The starting design is a helical, 79-residue minibinder against bacterial large ribosomal subunit protein bL12. It lays three of its helices against the target's N-terminal region.

Target: MANLEKLVEQLGKLTVLEAAELTKMLEDEWGVSAAAPVAAVAATAGGAGADVEPAEEKSEWNLVLKDHGAKKIDVIKAIRQVTSLGLKDAKEVSETTGAVVLEAVAKEAAEEAKKKLEEAGATVELQ

Starting design: SNFYSSRARSIYRAIRDLLNAAKTLRAKRRALAELMRLLVKRYPSRDTRMLYMRFMRAKTFREEVRIFVKMLKAIRANQ

Predicted complex (target, then binder):
């Protein structure tokens, strides 16, 4: 019996240890890592052999704000549009060089957000 | 020696069974999407809503699973 409502409730009650164990089991089952850096993959190169034909669209993109430019207020509005942050949080992001505006998003979402921020006058980088 | 949580194993098995019952990739993605929808509805926050929006834009099942794992962490962090 698959009861999604019960599963949702149990997922919300996990302790730190339980969540870490569940995460590890899920990552092992589907061969993914939410936080695997390139360096860690290289360090395990002998055992990391997924020789499957990976889609080149396997891309987690970070959108990083390098500079808000001359039109800071327009940039703040754009940040609120792409992140749904409140005004206070968006202002803080706009004033922080190197702030990650979006983390680990699909390429399409990152490019859309990059375009909106650039239209507002910001300098951003996809990483 | 201590074994780690039987609850985590039970939940993992439930998720595995849910996704393995889905015989096509499209069906697996749909099942995971329904679970994500219920999670954001039950545990609404700025973080969970943002993760749900990212999930709905993901182009691969692999990316969807990664975001699902982040959702679990976000829900716990807000408890």
């Amino acid at each position: 019996m698959a009861n999604l409502e019960k599963l949702v409730e149990q997922l919300g009650k996990l302790t730190v240890l339980e969540a870490a164990e569940l995460t590890k089991m899920l990552e092992d089952e589907w061969g993914v890592s939410a936080a695997a850096p390139v360096a860690a993959v290289a360090a395990t190169a002998g055992g990391a052999g997924a020789d499957v034909e990976p889609a080149e669209e396997k891309s987690e993109w970070n959108l990083v704000l390098k500079d808000h430019g001359a039109k800071k207020i327009d940039v703040i509005k754009a940040i609120r549009q792409v992140t749904s942050l409140g005004l206070k949080d968006a202002k803080e992001v706009s004033e922080t060089t190197g702030a990650v505006v979006l983390e680990a998003v699909a390429k399409e979402a990152a490019e859309e957000a990059k375009k909106k921020l650039e239209e507002a006058g910001a300098t951003v980088e996809l990483q | 020696s201590n074994f780690y949580s039987s609850r985590a194993r039970s939940i993992y098995r439930a998720i595995r069974d849910l996704l393995n019952a889905a015989k096509t990739l499209r069906a697996k993605r749909r099942a995971l999407a329904e679970l994500m929808r219920l999670l954001v509805k039950r545990y609404p926050s700025r973080d969970t809503r943002m993760l749900y929006m990212r999930f709905m834009r993901a182009k691969t099942f692999r990316e969807e699973v990664r975001i699902f794992v982040k959702m679990l962490k976000a829900i716990r962090a807000n408890q």

The binder's helix 1 runs across target leucines and meets the target's acidic E18 and E29. Helix 2 covers target L4, L7, V8 and L11, while helix 4 reaches target T23, L26 and W30.

Every structure here is a prediction, and every verdict on binding is drawn from those predictions without measurement. Each round mutates the parent sequence, meaning the best binder so far, and mutations carry forward only when the variant improves on it.

## Round 1

Binder A8 touches target E18, I11 sits among target leucines, and L38 covers target L4 and V8. What do A8Y, I11Q and L38F do?

Result: The variant is a poorer predicted binder, with no reliable pose. Crowding by the rings or burial of a polar glutamine could be responsible.

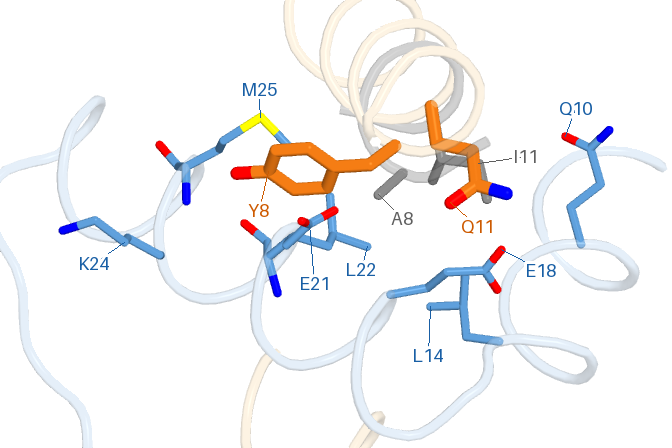
I11Q and A8Y overlaid on the parent's pose near target L14, E18 and L22, with old side chains gray, new ones orange and target residues blue. In every panel, a dashed line is a polar contact in that particular model; the text goes by what most predictions agree on, which may be fewer bonds.

## Round 2

Binder A8 rests on target E18, R16 grazes target E29 and W30, and E63 has no steady partner. How do A8V, R16K and E63R fare?

Result: Predicted binding is about the same. In a shifted pose, the valine adds target E21 and L22 and the new arginine pairs with target E60 and E103, perhaps offset by contacts lost at binder S5 and R7.

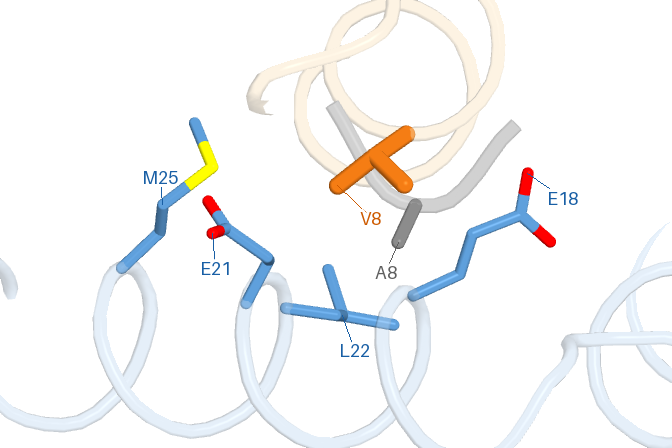
A8V beside target E18, E21 and L22.

## Round 3

Binder R7 forms a salt bridge with target E18, while Y12 lies on target M25 and L26 and hydrogen-bonds to E29. What follows from R7H and Y12D?

Result: This is a poorer predicted binder that cannot be placed with confidence. Histidine may give up the salt bridge, and aspartate would bring negative charge near target E29.

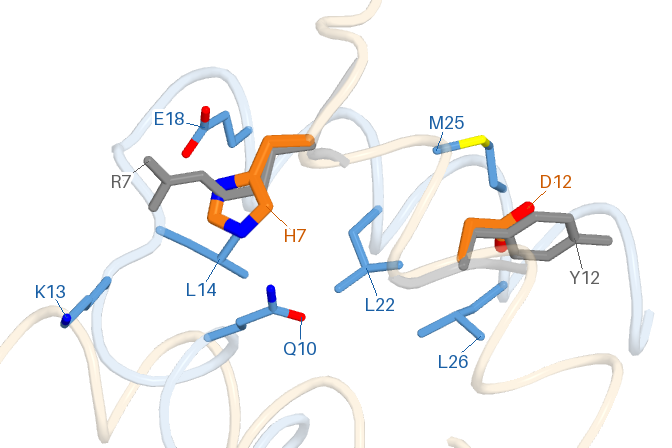
Y12D and R7H overlaid on the parent's pose near target E18, M25 and L26.

## Round 4

Binder I15 and L35 both touch target L7, and I15 also meets target L22. How does this spot respond to I15F and L35Y?

Result: The pair makes a poorer predicted binder. No dependable pose emerges, so crowding by the rings is only a guess.

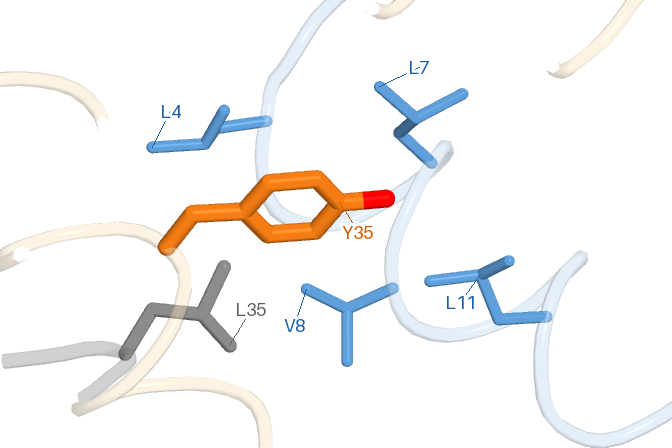
L35Y near target L4, L7, V8 and L11.

## Round 5

On binder helix 4, V65 only brushes target V32, while R66 rests against it. What happens with V65K and R66T?

Result: The variant is a far better predicted binder and becomes the parent sequence. The pose shifts, and binder K65, I15 and F68 gather on target W30 as binder F61 leaves it. The threonine makes little contact. Lysine's long chain can lie against an aromatic ring with its charge exposed, which may explain the gain, though neither mutation is tested alone.

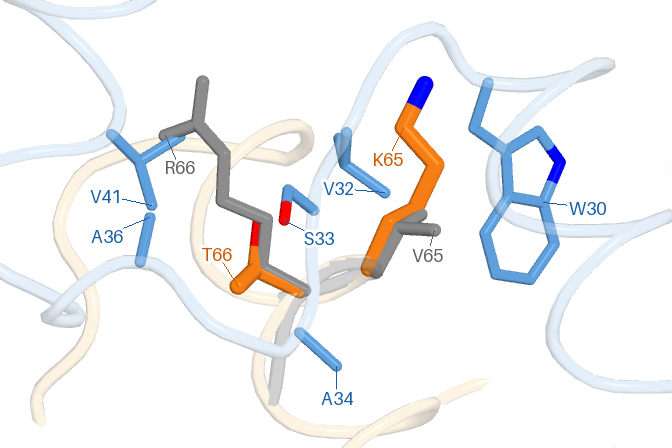
R66T and V65K near target W30 and V32, with the old binder overlaid on the new pose.

## Round 6

Binder S5 hydrogen-bonds to target E21, and R62 to the backbone of target G31. Where do S5R and R62I lead?

Result: The variant is a comparable predicted binder. Those bonds vanish as the pose moves, but the isoleucine meets target V32, V41 and A45, possibly compensating.

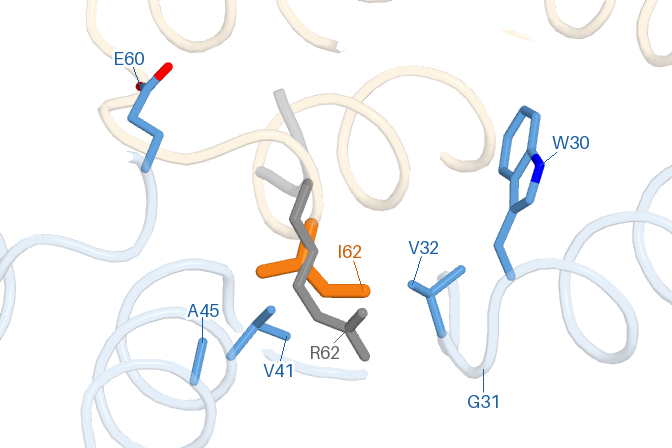
R62I with target V32, V41 and A45.

## Round 7

Binder R7 touches target L14 and E18, Y12 hydrogen-bonds to target E29, and K65 lies on target W30. What should we expect from R7Q, Y12M and K65Y?

Result: We get a far poorer predicted binder. The glutamine keeps only target E18, and the methionine packs without the hydrogen bond. The new tyrosine reaches target L26 and W30, but the pose shifts and binder F68 leaves that tryptophan. Any of these changes could contribute.

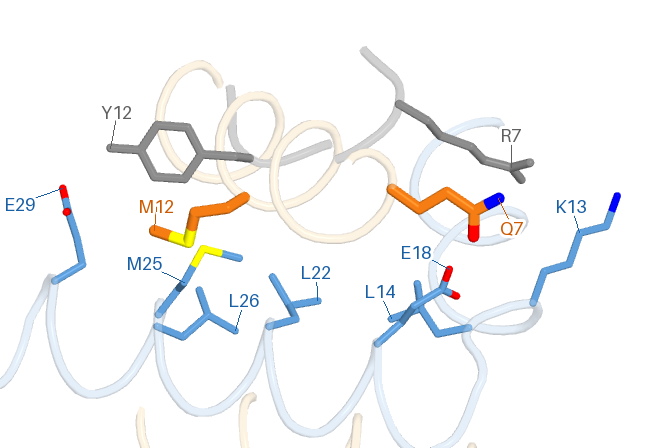
Y12M and R7Q near target L14, E18 and E29.

## Round 8

Binder I11 contacts target Q10, L11, L14 and L22, R16 skims target E29, and K65 meets target W30. What about I11V, R16K and K65I?

Result: This variant is a poorer predicted binder, despite a salt bridge from the new lysine to target E29. The valine loses target L14. Binder I65 still touches target W30, but binder I15 and F68 slip off that ring, a plausible cause.

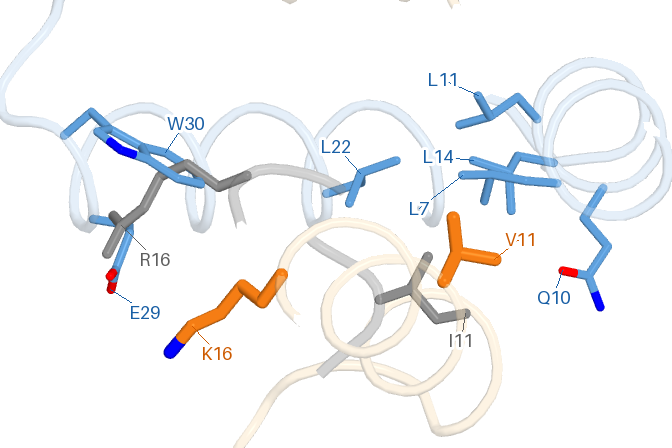
I11V and R16K with target L11, L14 and E29.

## Round 9

Binder L18 and L38 both lean on target L4, with L38 also on target V8. Do L18M and L38M matter?

Result: Predicted binding hardly moves. Binder M18 loosens from target L4 while M38 adds target E5, suggesting that this edge accepts flexible hydrophobic side chains.

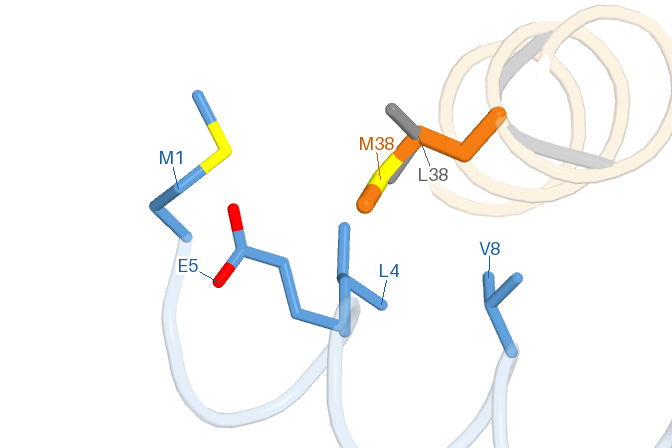
L38M near target L4, E5 and V8, with the old binder overlaid on the new pose.

## Round 10

Binder I15 touches target L7, L26 and W30, sharing that ring with binder K65. What comes of I15V and K65R?

Result: The variant is neither a better nor a poorer predicted binder. The valine loses target L26, but both new residues keep target W30. Arginine, long and positive, seems able to stand in for lysine.

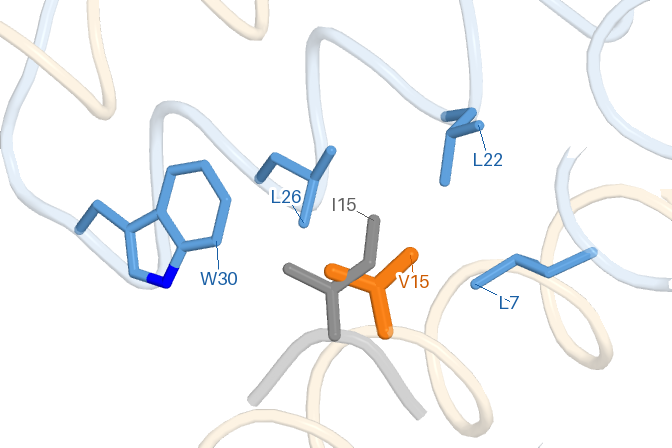
I15V among target L7, L22, L26 and W30.

## Round 11

With binder A8 against target E18 and L18 against target L4, how do A8Q and L18I perform?

Result: They leave predicted binding about level. The isoleucine keeps target L4. The glutamine hydrogen-bonds to target E21 as binder Y4 and S5 let go of it, apparently an even trade.

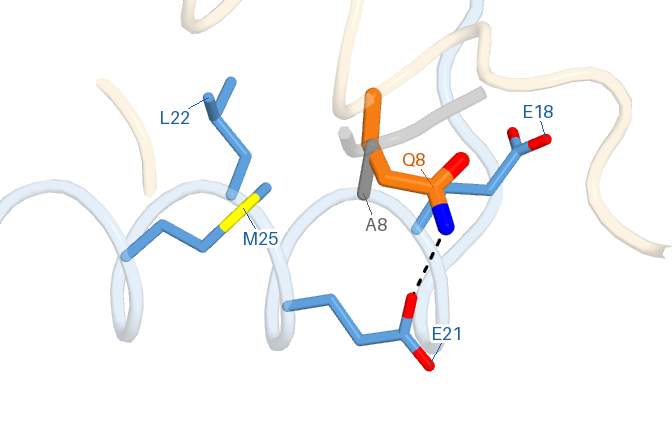
A8Q beside target E18, E21 and M25.

## Round 12

Along binder helix 4, V69 contacts target T23, E27, W30 and A34, L72 contacts target L11, L22 and T23, and R76 hydrogen-bonds to the backbone of target L14. What do V69L, L72I and R76A bring?

Result: This is a better predicted binder, and the new parent sequence. The leucine adds target L26 and the isoleucine adds target A19, while the alanine scarcely reaches the target. Fuller hydrophobic packing probably outweighs the lost hydrogen bond, though no single mutation can be credited.

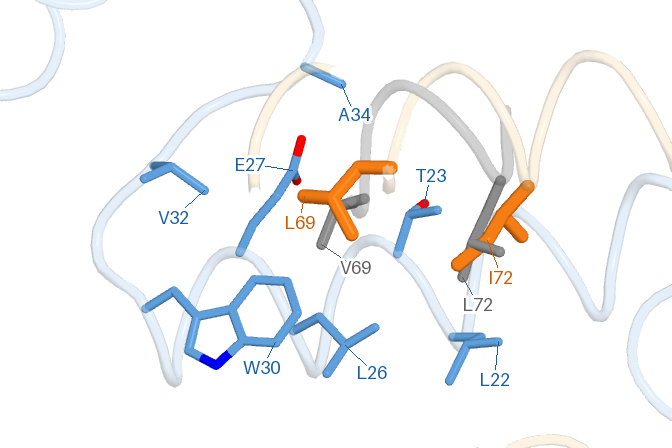
V69L and L72I against target L22, T23, L26 and W30.

## Round 13

Binder A8 now sits on target L22, and K28 has no lasting contact. What is the effect of A8I and K28Y?

Result: A far poorer predicted binder emerges. The isoleucine touches target E18, E21 and L22, the tyrosine grazes target W30, and binder S5 loses its bonds to target E21 in a shifted pose. Crowding is possible, but valine and glutamine at position 8 are tolerated in earlier parents, so the cause is uncertain.

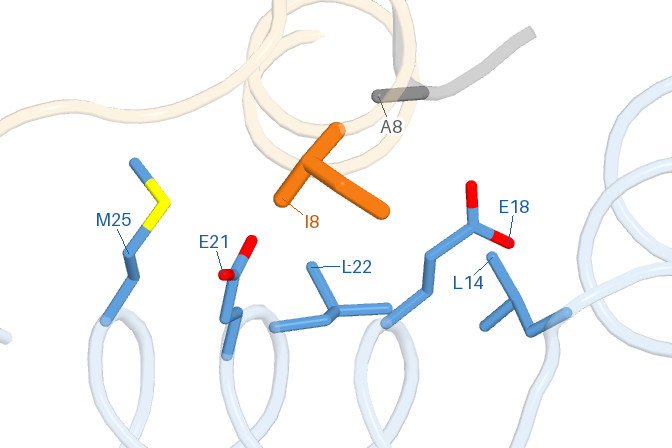
A8I near target E18, E21 and L22.

## Round 14

Binder R16 now forms a salt bridge with target E29, while binder T24 sits in a loop without a steady partner. What do R16H and T24N change?

Result: The variant is a similar predicted binder. The histidine hydrogen-bonds to target E29 and the asparagine stays free, so this salt bridge appears replaceable.

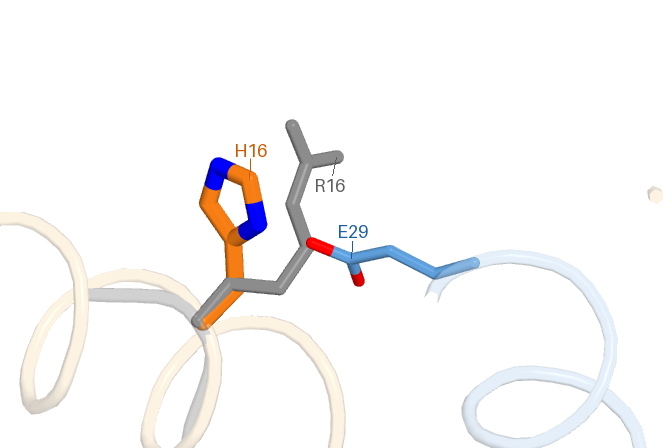
R16H beside target E29, with the old binder overlaid on the new pose.

## Round 15

Binder I11 nestles against target Q10, L11, L14 and L22, and L39 covers target V8 and L11. How do I11A and L39A turn out?

Result: Predicted binding holds roughly steady, although both alanines shed contacts. Neighbours may compensate, as binder S10 hydrogen-bonds to target Q10 and binder F68 reaches target L11.

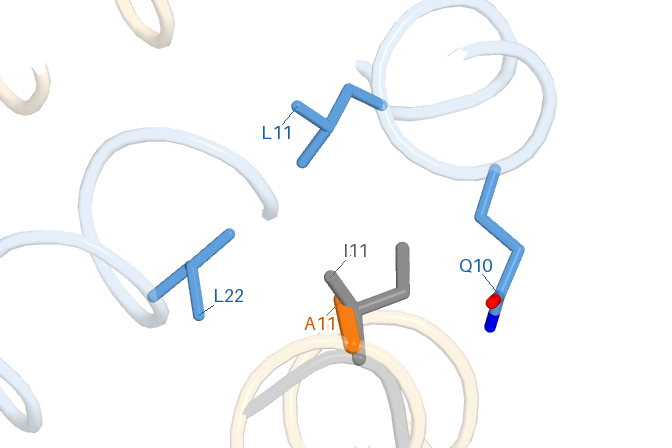
I11A near target Q10, L11 and L22, with the old binder overlaid on the new pose.

## Round 16

Binder R7 pairs with target E18, L69 fits among target T23, L26 and W30, and Q79 brushes target L14. What happens under R7E, L69F and Q79V?

Result: The combination is a far poorer predicted binder. The salt bridge is gone, and glutamate probably repels target E18. The phenylalanine reaches target V32, the valine makes little contact, and the shifted pose loses bonds to the target backbone at G31 and A34. Both charge and bulk may contribute.

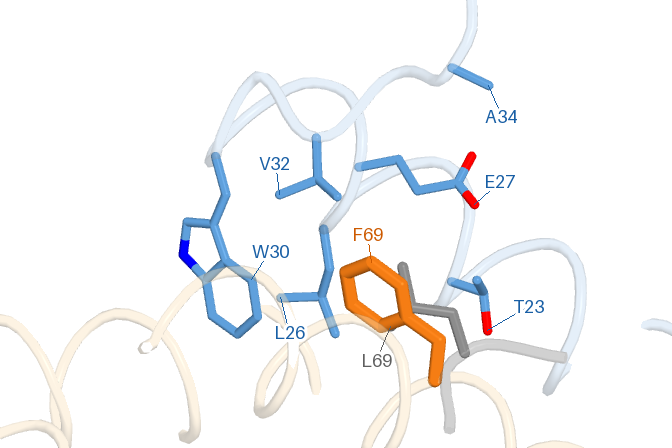
L69F among target T23, L26, W30 and V32.

## Round 17

Binder I11 lies against target Q10 and nearby leucines, whereas binder K23 and R26 have no regular partners. What about I11S, K23N and R26K?

Result: As a predicted binder, the variant roughly matches the parent sequence. The serine keeps target L22 and hydrogen-bonds to target Q10, perhaps repaying lost packing. The other two positions remain unengaged.

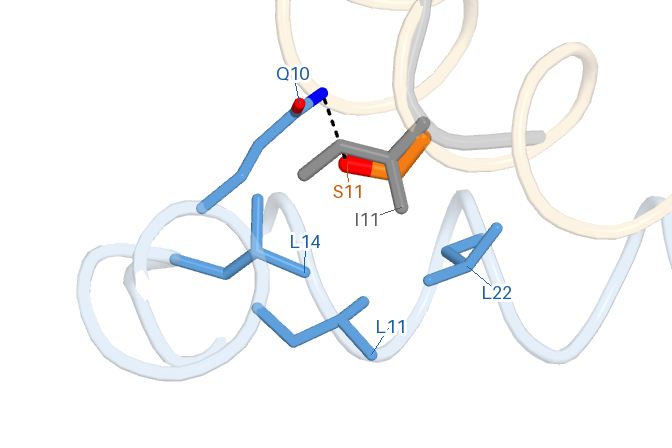
I11S near target Q10 and L22, with the old binder overlaid on the new pose.

## Round 18

Binder K65 rests on target W30, and K70 hydrogen-bonds to the backbone of target A34. Where do K65Y and K70V take us?

Result: They give a poorer predicted binder. The tyrosine touches target W30 and bonds to the backbone of target L26, but the valine disengages, the pose moves and binder I15 leaves the tryptophan. Losing either lysine could account for it.

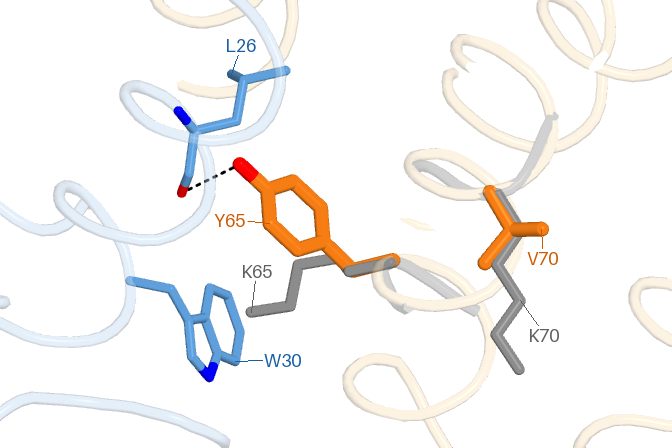
K65Y and K70V with target L26 and W30, the old binder overlaid on the new pose.

## Round 19

Binder I72 sits among target L11, A19, L22 and T23, while I75 skims target L11 and G12. How do I72F and I75V fare?

Result: The variant is a poorer predicted binder. The valine stays peripheral and the phenylalanine adds target L26, but binder I15 loses target L22 and K73 loses target T23. The ring may push the binder into its altered pose.

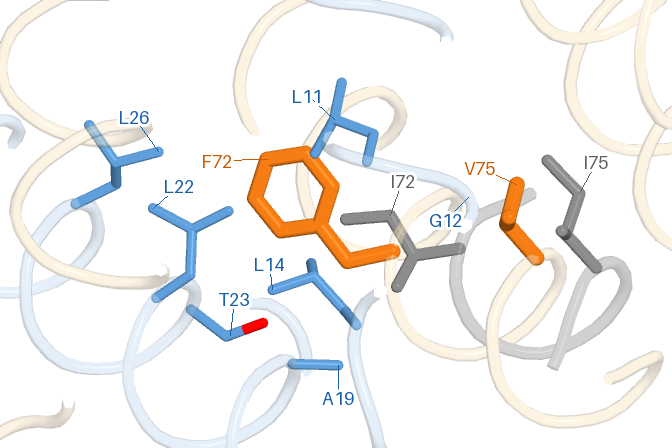
I72F and I75V near target L11, A19, L22 and L26.

## What the target wants

The best design overall comes from round 12. Carrying V65K, R66T, V69L, L72I and R76A, it is a far better predicted binder than the start, with a confidently modelled interface.

Final design: SNFYSSRARSIYRAIRDLLNAAKTLRAKRRALAELMRLLVKRYPSRDTRMLYMRFMRAKTFREEKTIFLKMIKAIAANQ

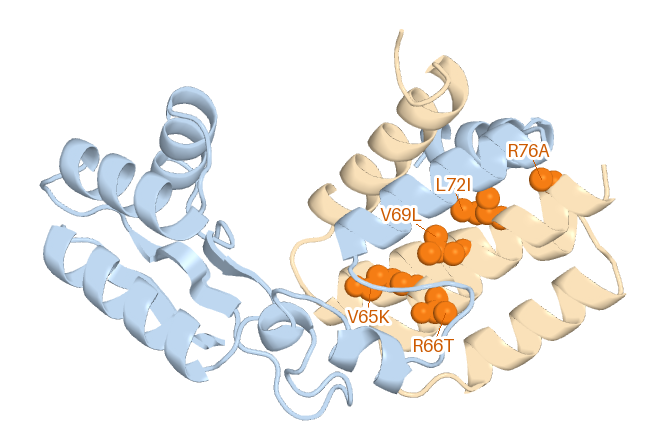
The final complex, with the target pale blue, the binder pale orange and side chains that differ from the start as orange spheres.

The predictions favor surrounding target W30 with binder I15, L19, F68, L69 and a long, positive side chain at 65, either lysine or arginine. They favor medium aliphatic residues at binder 69 and 72, facing the target helix from A19 to W30, while leucines on binder helix 2 cover target L4, L7 and V8. Along the acidic rim, the preferred design keeps binder R7 at target E18 and binder Y12 at target E29.

Binder positions 11, 16, 18 and 39 allow some latitude, with 11 accepting even alanine or serine. The predictions argue against replacing binder R7 or Y12, against aromatic rings at binder 8, 15, 35, 38, 65, 69 or 72, and against isoleucine at 8 or 65. Each of those warnings rests on mutations made in combination, so no one substitution is shown to be at fault.